The target is a bacterial B12-binding domain-containing protein.

Target sequence: MRVPKIIIGLFGIDQHEVGALAVSSLLRDAGMEIVYAGRYNTPESLLRIAVEEDADIIGISCHSWEYLDYAPELIGLVRSHGLDVAVVLGGSVITATDARLMEAAGAAAIFGPGDPPGAISDSMRRITQARRQSMRGSFQGLD

Starting minibinder: DEDDAEFREFERSRYAEYEDLIEKLRDEFDETEDEERRREIEEKAKAAHKEFKAFRKGDREAFEAFRAEVNR

All structures and binding effects described here come from computation, not experiment.

## Asp30→Phe and Asn71→Gln

Neither Asp30, in the binder's first helix, nor Asn71, in its second, steadily touches the target. Mutating both is predicted to improve binding, giving a new best design so far. Phe30 rests against the target's Ser92 and Val93, while Gln71 remains unengaged. The added hydrophobic contact is a plausible reason, though neither mutation is tested alone.

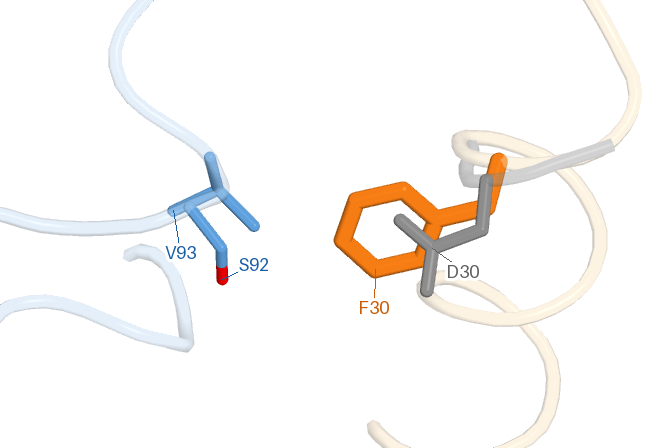
Asp30→Phe beside target Ser92 and Val93, with the old side chain gray, the new one orange and target residues blue. These views use one predicted model apiece and draw its polar contacts as dashes; the description keeps to bonds found in a majority of the models.

## Arg26→Leu and Lys44→Glu

Arg26, in helix 1, hydrogen-bonds to the target's His16 and His63 backbone and touches its Trp65. Lys44, in helix 2, has no steady partner. This mutant is predicted to impair binding severely. No reliable bound structure emerges, perhaps because leucine cannot replace arginine's hydrogen bonds.

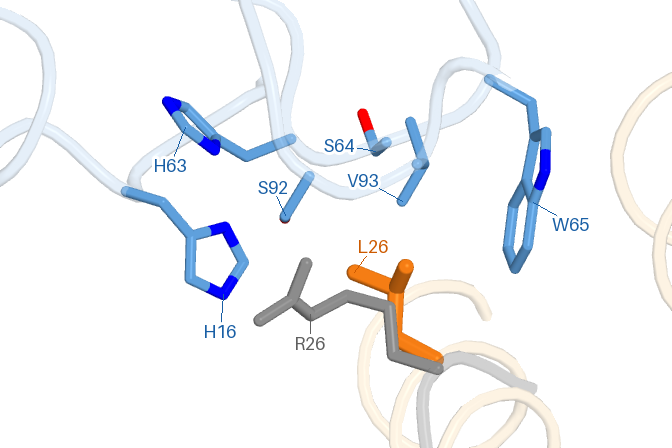
Arg26→Leu among target His16, His63, Ser64 and Trp65.

## Arg26→Leu alone

Here leucine replaces the same histidine-binding arginine, with Lys44 left intact. Again the change is predicted to diminish binding sharply, and the binder's placement is uncertain. Arg26→Leu therefore suffices to do the damage.

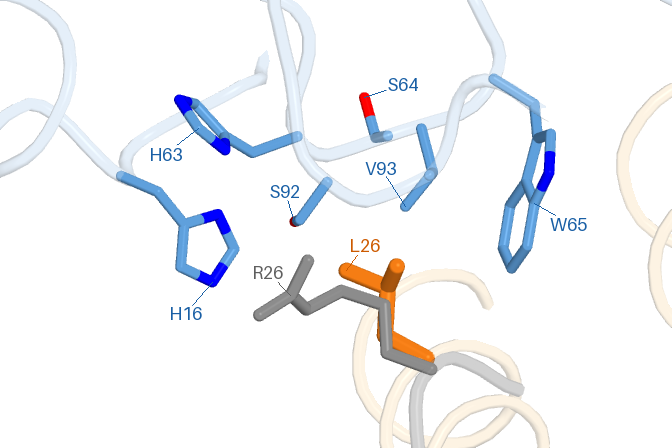
Arg26→Leu near target His16, His63, Trp65 and Ser92.

## Glu19→Asp and Phe52→Ile

Glu19, in helix 1, hydrogen-bonds to the target's Gln15; Phe52, in helix 2, makes no lasting contact. Predicted binding is essentially unchanged, so neither mutation stays. The shorter Asp19 only grazes target Ile13 and Gln15, while Ile52 meets Ile13. The loss and gain may cancel.

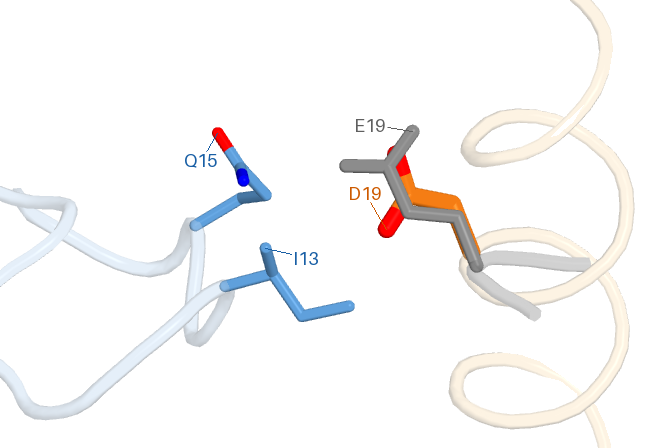
Glu19→Asp beside target Ile13 and Gln15.

## Phe29→Trp and Glu42→Lys

Phe29, in helix 1, lies against the target's Trp65, Val93 and Thr95. Glu42, in helix 2, also touches Trp65 and sits near the like-charged target Asp98. Predicted binding holds roughly steady, and the pair is set aside. Trp29 keeps the same neighbors, while Lys42 reaches target Leu68 and forms a salt bridge with Asp98. These contacts don't explain the lack of gain.

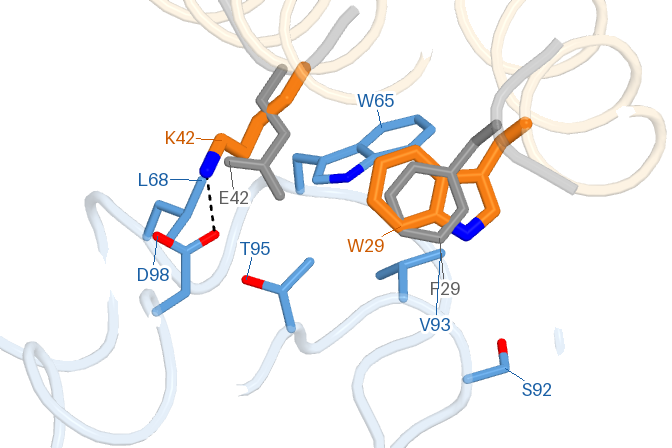
Phe29→Trp and Glu42→Lys around target Trp65, Leu68, Val93 and Asp98.

## Glu19→Gly and Arg26→Leu

Both original side chains hydrogen-bond to the target, Glu19 to Gln15 and Arg26 to His16 and His63. Replacing them is predicted to impair binding. Gly19 merely brushes target Ile13, and Leu26 leans on target Ser64 and Trp65. Nonpolar contact seems a poor substitute for the lost bonds.

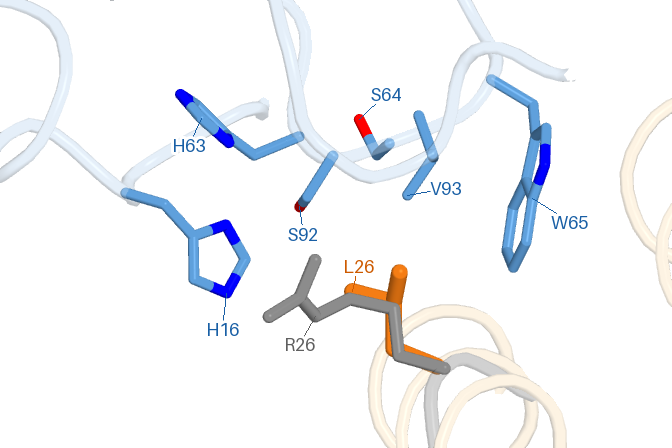
Arg26→Leu with target His16, His63, Ser64 and Trp65.

## Tyr18→Trp and Glu19→Gly

In helix 1, Tyr18 touches the target's Ile13 and hydrogen-bonds to its Glu66, while Glu19 bonds to its Gln15. The mutant is predicted to boost binding and becomes the best design so far.

Trp18 stays on Ile13, both hydrogen bonds vanish, and the binder shifts. Its Glu11 and Tyr15 now meet target Tyr40, and its Ile22 takes over from Tyr15 at Ile13, though Glu23 and Leu25 release target His16 and Trp65. A larger ring beside a tiny glycine may allow a better fit, but their contributions cannot be separated.

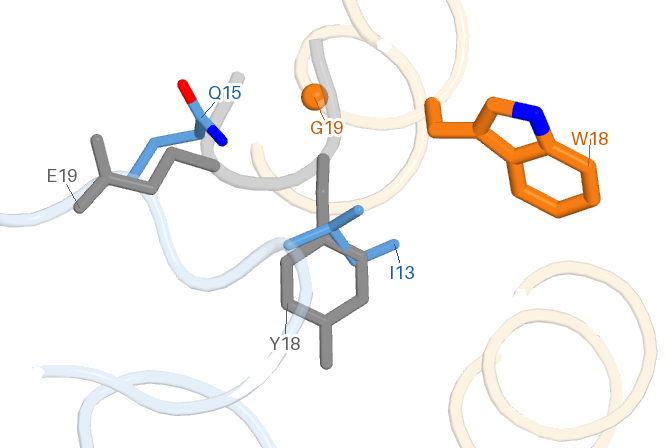
Tyr18→Trp and Glu19→Gly near target Ile13 and Gln15, with the old binder overlaid on the new pose.

## Glu11→Met and Phe52→Gln

Glu11, in helix 1, touches the target's Tyr40, and Phe52 now covers its Gly12 and Ile13. These mutations are predicted to diminish binding. Met11 keeps Tyr40, but Gln52 retains only Ile13, which the binder's Trp18 and Ile22 both leave. A polar amide may unsettle this hydrophobic cluster.

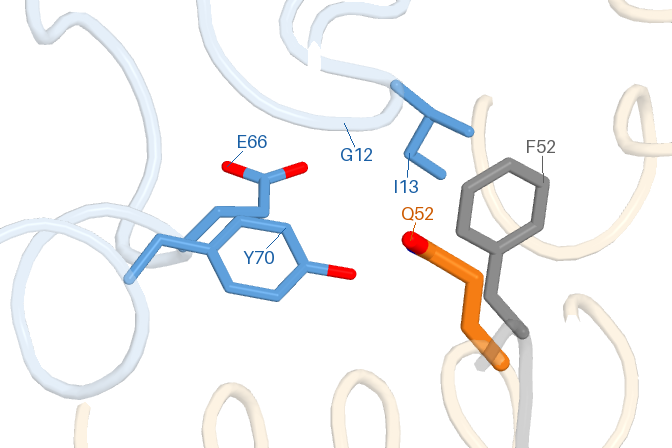
Phe52→Gln near target Gly12, Ile13, Glu66 and Tyr70.

## His49→Phe and Lys53→Arg

In helix 2, His49 contacts the target's Glu66 and Tyr70 and hydrogen-bonds to its Asp69. Lys53 forms a salt bridge with Asp69 and also touches Tyr70. The pair is predicted to impair binding greatly. The binder shifts, Phe49 keeps only Glu66 and Tyr70, and Arg53 pairs with target Glu73. Asp69 loses both partners, a likely cause.

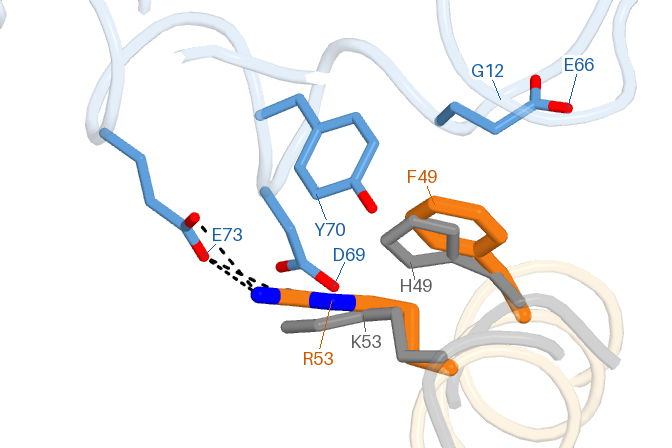
His49→Phe and Lys53→Arg facing target Glu66, Asp69, Tyr70 and Glu73.

## Ile22→Leu and Lys53→Ile

Ile22, in helix 1, nestles against the target's Ile13 and Ser64, while Lys53 pairs with its Asp69. This mutant is predicted to diminish binding drastically, leaving no dependable model of the complex. Isoleucine cannot form the salt bridge, and leucine's different branching may fit poorly; either could be responsible.

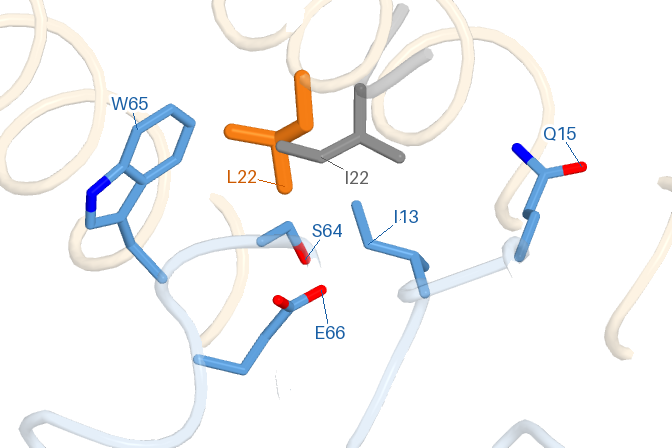
Ile22→Leu near target Ile13, Ser64 and Trp65.

## Glu42→Lys alone

Glu42 still touches the target's Trp65, close to its negative Asp98. Reversing the charge, now without Phe29→Trp, is predicted to improve binding, making this the best design so far. Lys42 keeps Trp65, and the binder's Phe52 gains target Tyr40, Thr42 and Tyr70.

No steady salt bridge appears, so relief of repulsion is the likelier explanation. Earlier, Trp29 or the different binding pose may have masked the benefit.

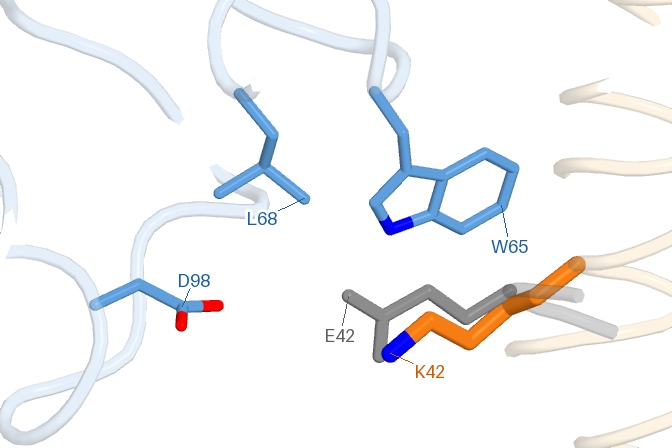
Glu42→Lys beside target Trp65, Leu68 and Asp98.

## Arg8→Lys and Ala16→Ile

Neither of these helix 1 residues consistently reaches the target. The mutations leave predicted binding about the same and are not kept. Lys8 stays free, and Ile16 skims target Tyr40. The binder shifts, gaining contacts around Tyr40 but losing Arg26's bond to target His63, possibly an even trade.

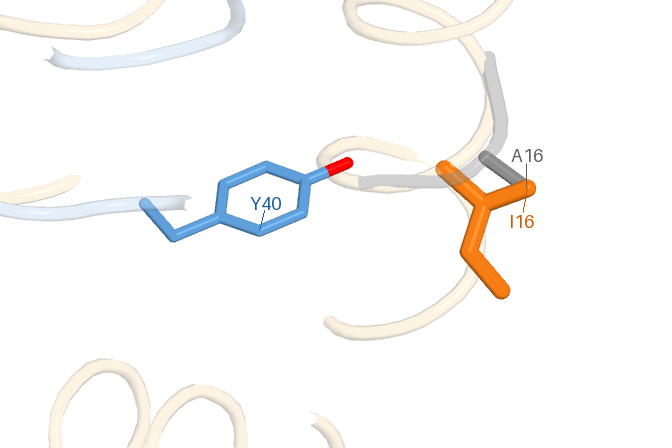
Ala16→Ile beside target Tyr40.

## Arg12→Leu and His49→Val

Arg12, in helix 1, has no regular partner, whereas His49 engages the target's Glu66, Asp69 and Tyr70. Together the mutations are predicted to impair binding severely. Leu12 remains unengaged, and Val49 reaches only Glu66. Like phenylalanine, valine cannot hydrogen-bond to Asp69, which again suggests that this bond matters.

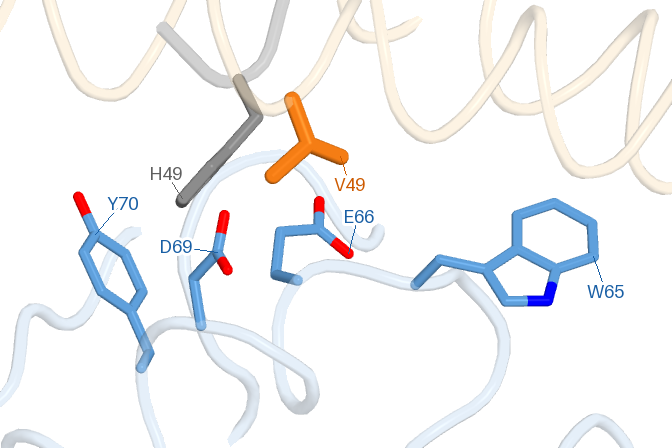
His49→Val near target Trp65, Glu66, Asp69 and Tyr70.

## Arg26→Lys and Phe66→Thr

Arg26 now hydrogen-bonds to the target's Ser92 and His63 backbone. Phe66, late in helix 2, lies across target Arg48, Val51 and Glu52. The mutant is predicted to diminish binding greatly, with no trustworthy bound arrangement. Lysine keeps the charge but lacks arginine's broad hydrogen-bonding group, and threonine offers much less surface than phenylalanine. Both may contribute.

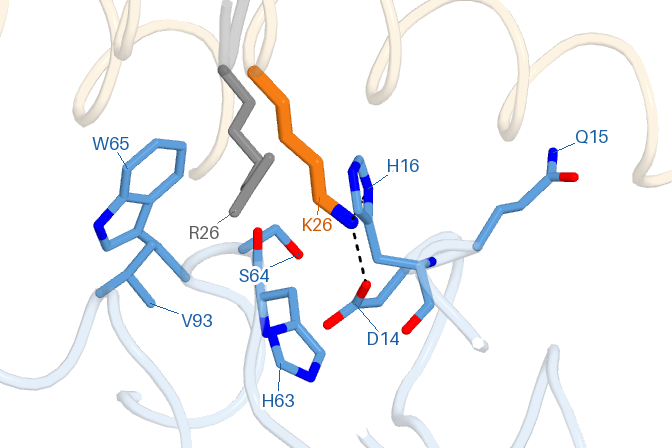
Arg26→Lys among target His16, His63, Ser64 and Trp65.

## Glu23→Ser and Phe63→Tyr

Glu23, in helix 1, touches the target's Gln15. Phe63, in helix 2, sits among target Glu44, Leu47, Arg48, Leu77 and His81. Changing both is predicted to impair binding sharply. The binder moves, Ser23 scarcely reaches Gln15, and Tyr63 has no stable contact. The leucine-lined patch may not tolerate an added hydroxyl, though that mutation is not isolated.

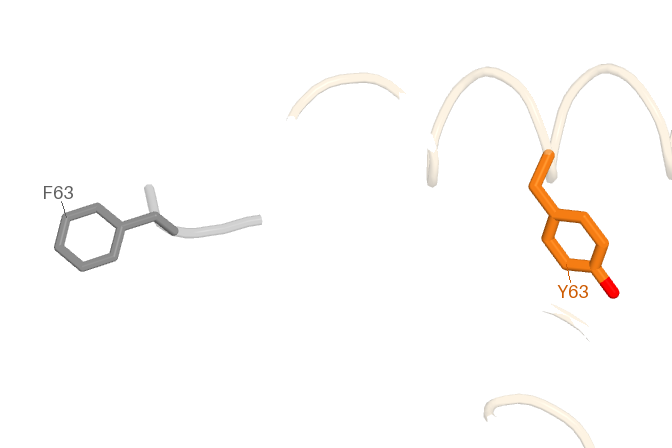
Phe63→Tyr, with the old binder overlaid on the new pose and no target residue near enough to draw.

## Tyr15→Val and Asp59→Met

Tyr15, in helix 1, rests on the target's Tyr40. Asp59, in helix 2, hydrogen-bonds to target Thr42 and touches Glu44 nearby. This pair is predicted to diminish binding greatly. Val15 keeps Tyr40, but Met59 disengages, and the binder's Phe52 loses Tyr40 and Thr42. Asp59's bond may help seat helix 2, although losing the tyrosine ring could also matter.

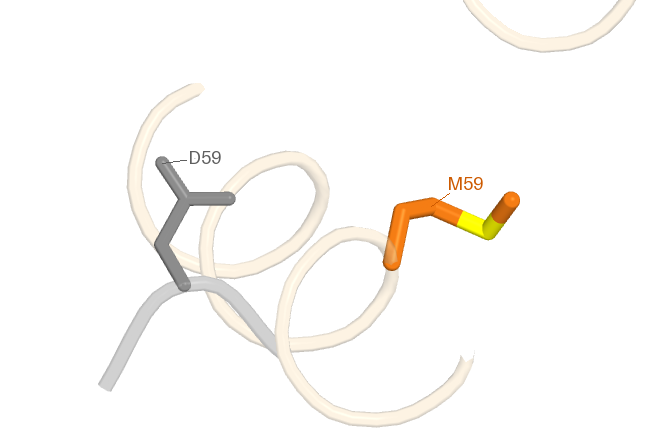
Asp59→Met, with the old binder overlaid on the new pose and no target residue within drawing range.

## What this target wants

The best design overall carries Tyr18→Trp, Glu19→Gly, Asp30→Phe, Glu42→Lys and Asn71→Gln. Together they are predicted to boost binding greatly over the start, with a confidently modelled interface.

Final sequence: DEDDAEFREFERSRYAEWGDLIEKLRDEFFETEDEERRREIKEKAKAAHKEFKAFRKGDREAFEAFRAEVQR

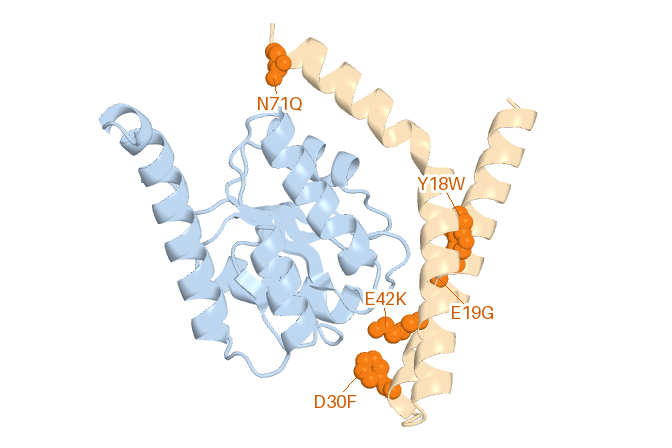
The final complex, with the target pale blue, the binder pale orange and mutated side chains as orange spheres.

The predictions favor broad hydrophobic coverage. The binder's Trp18, Ile22 and Phe52 surround target Ile13; its Phe29, Ile41 and Ala45 meet target Trp65; and its Tyr15 and Phe30 cover target Tyr40 and Val93, respectively. Farther along, binder Phe63 and Phe66 lie against the target helix bearing Arg48.

They also favor specific polar partners. The clearest is arginine at binder position 26, bonding to the target's His63 backbone. Paired mutations suggest keeping His49 and Lys53 opposite target Asp69, and Asp59 opposite target Thr42. Near target Asp98, lysine at position 42 is preferred to glutamate, while position 19 can give up its hydrogen bond, at least alongside Trp18.

The changes to avoid, by these predictions, are replacing those polar anchors with hydrophobic residues and adding polarity at binder positions 52, 63 or 66. Even conservative swaps deserve caution at positions 22, 26, 53 and 63.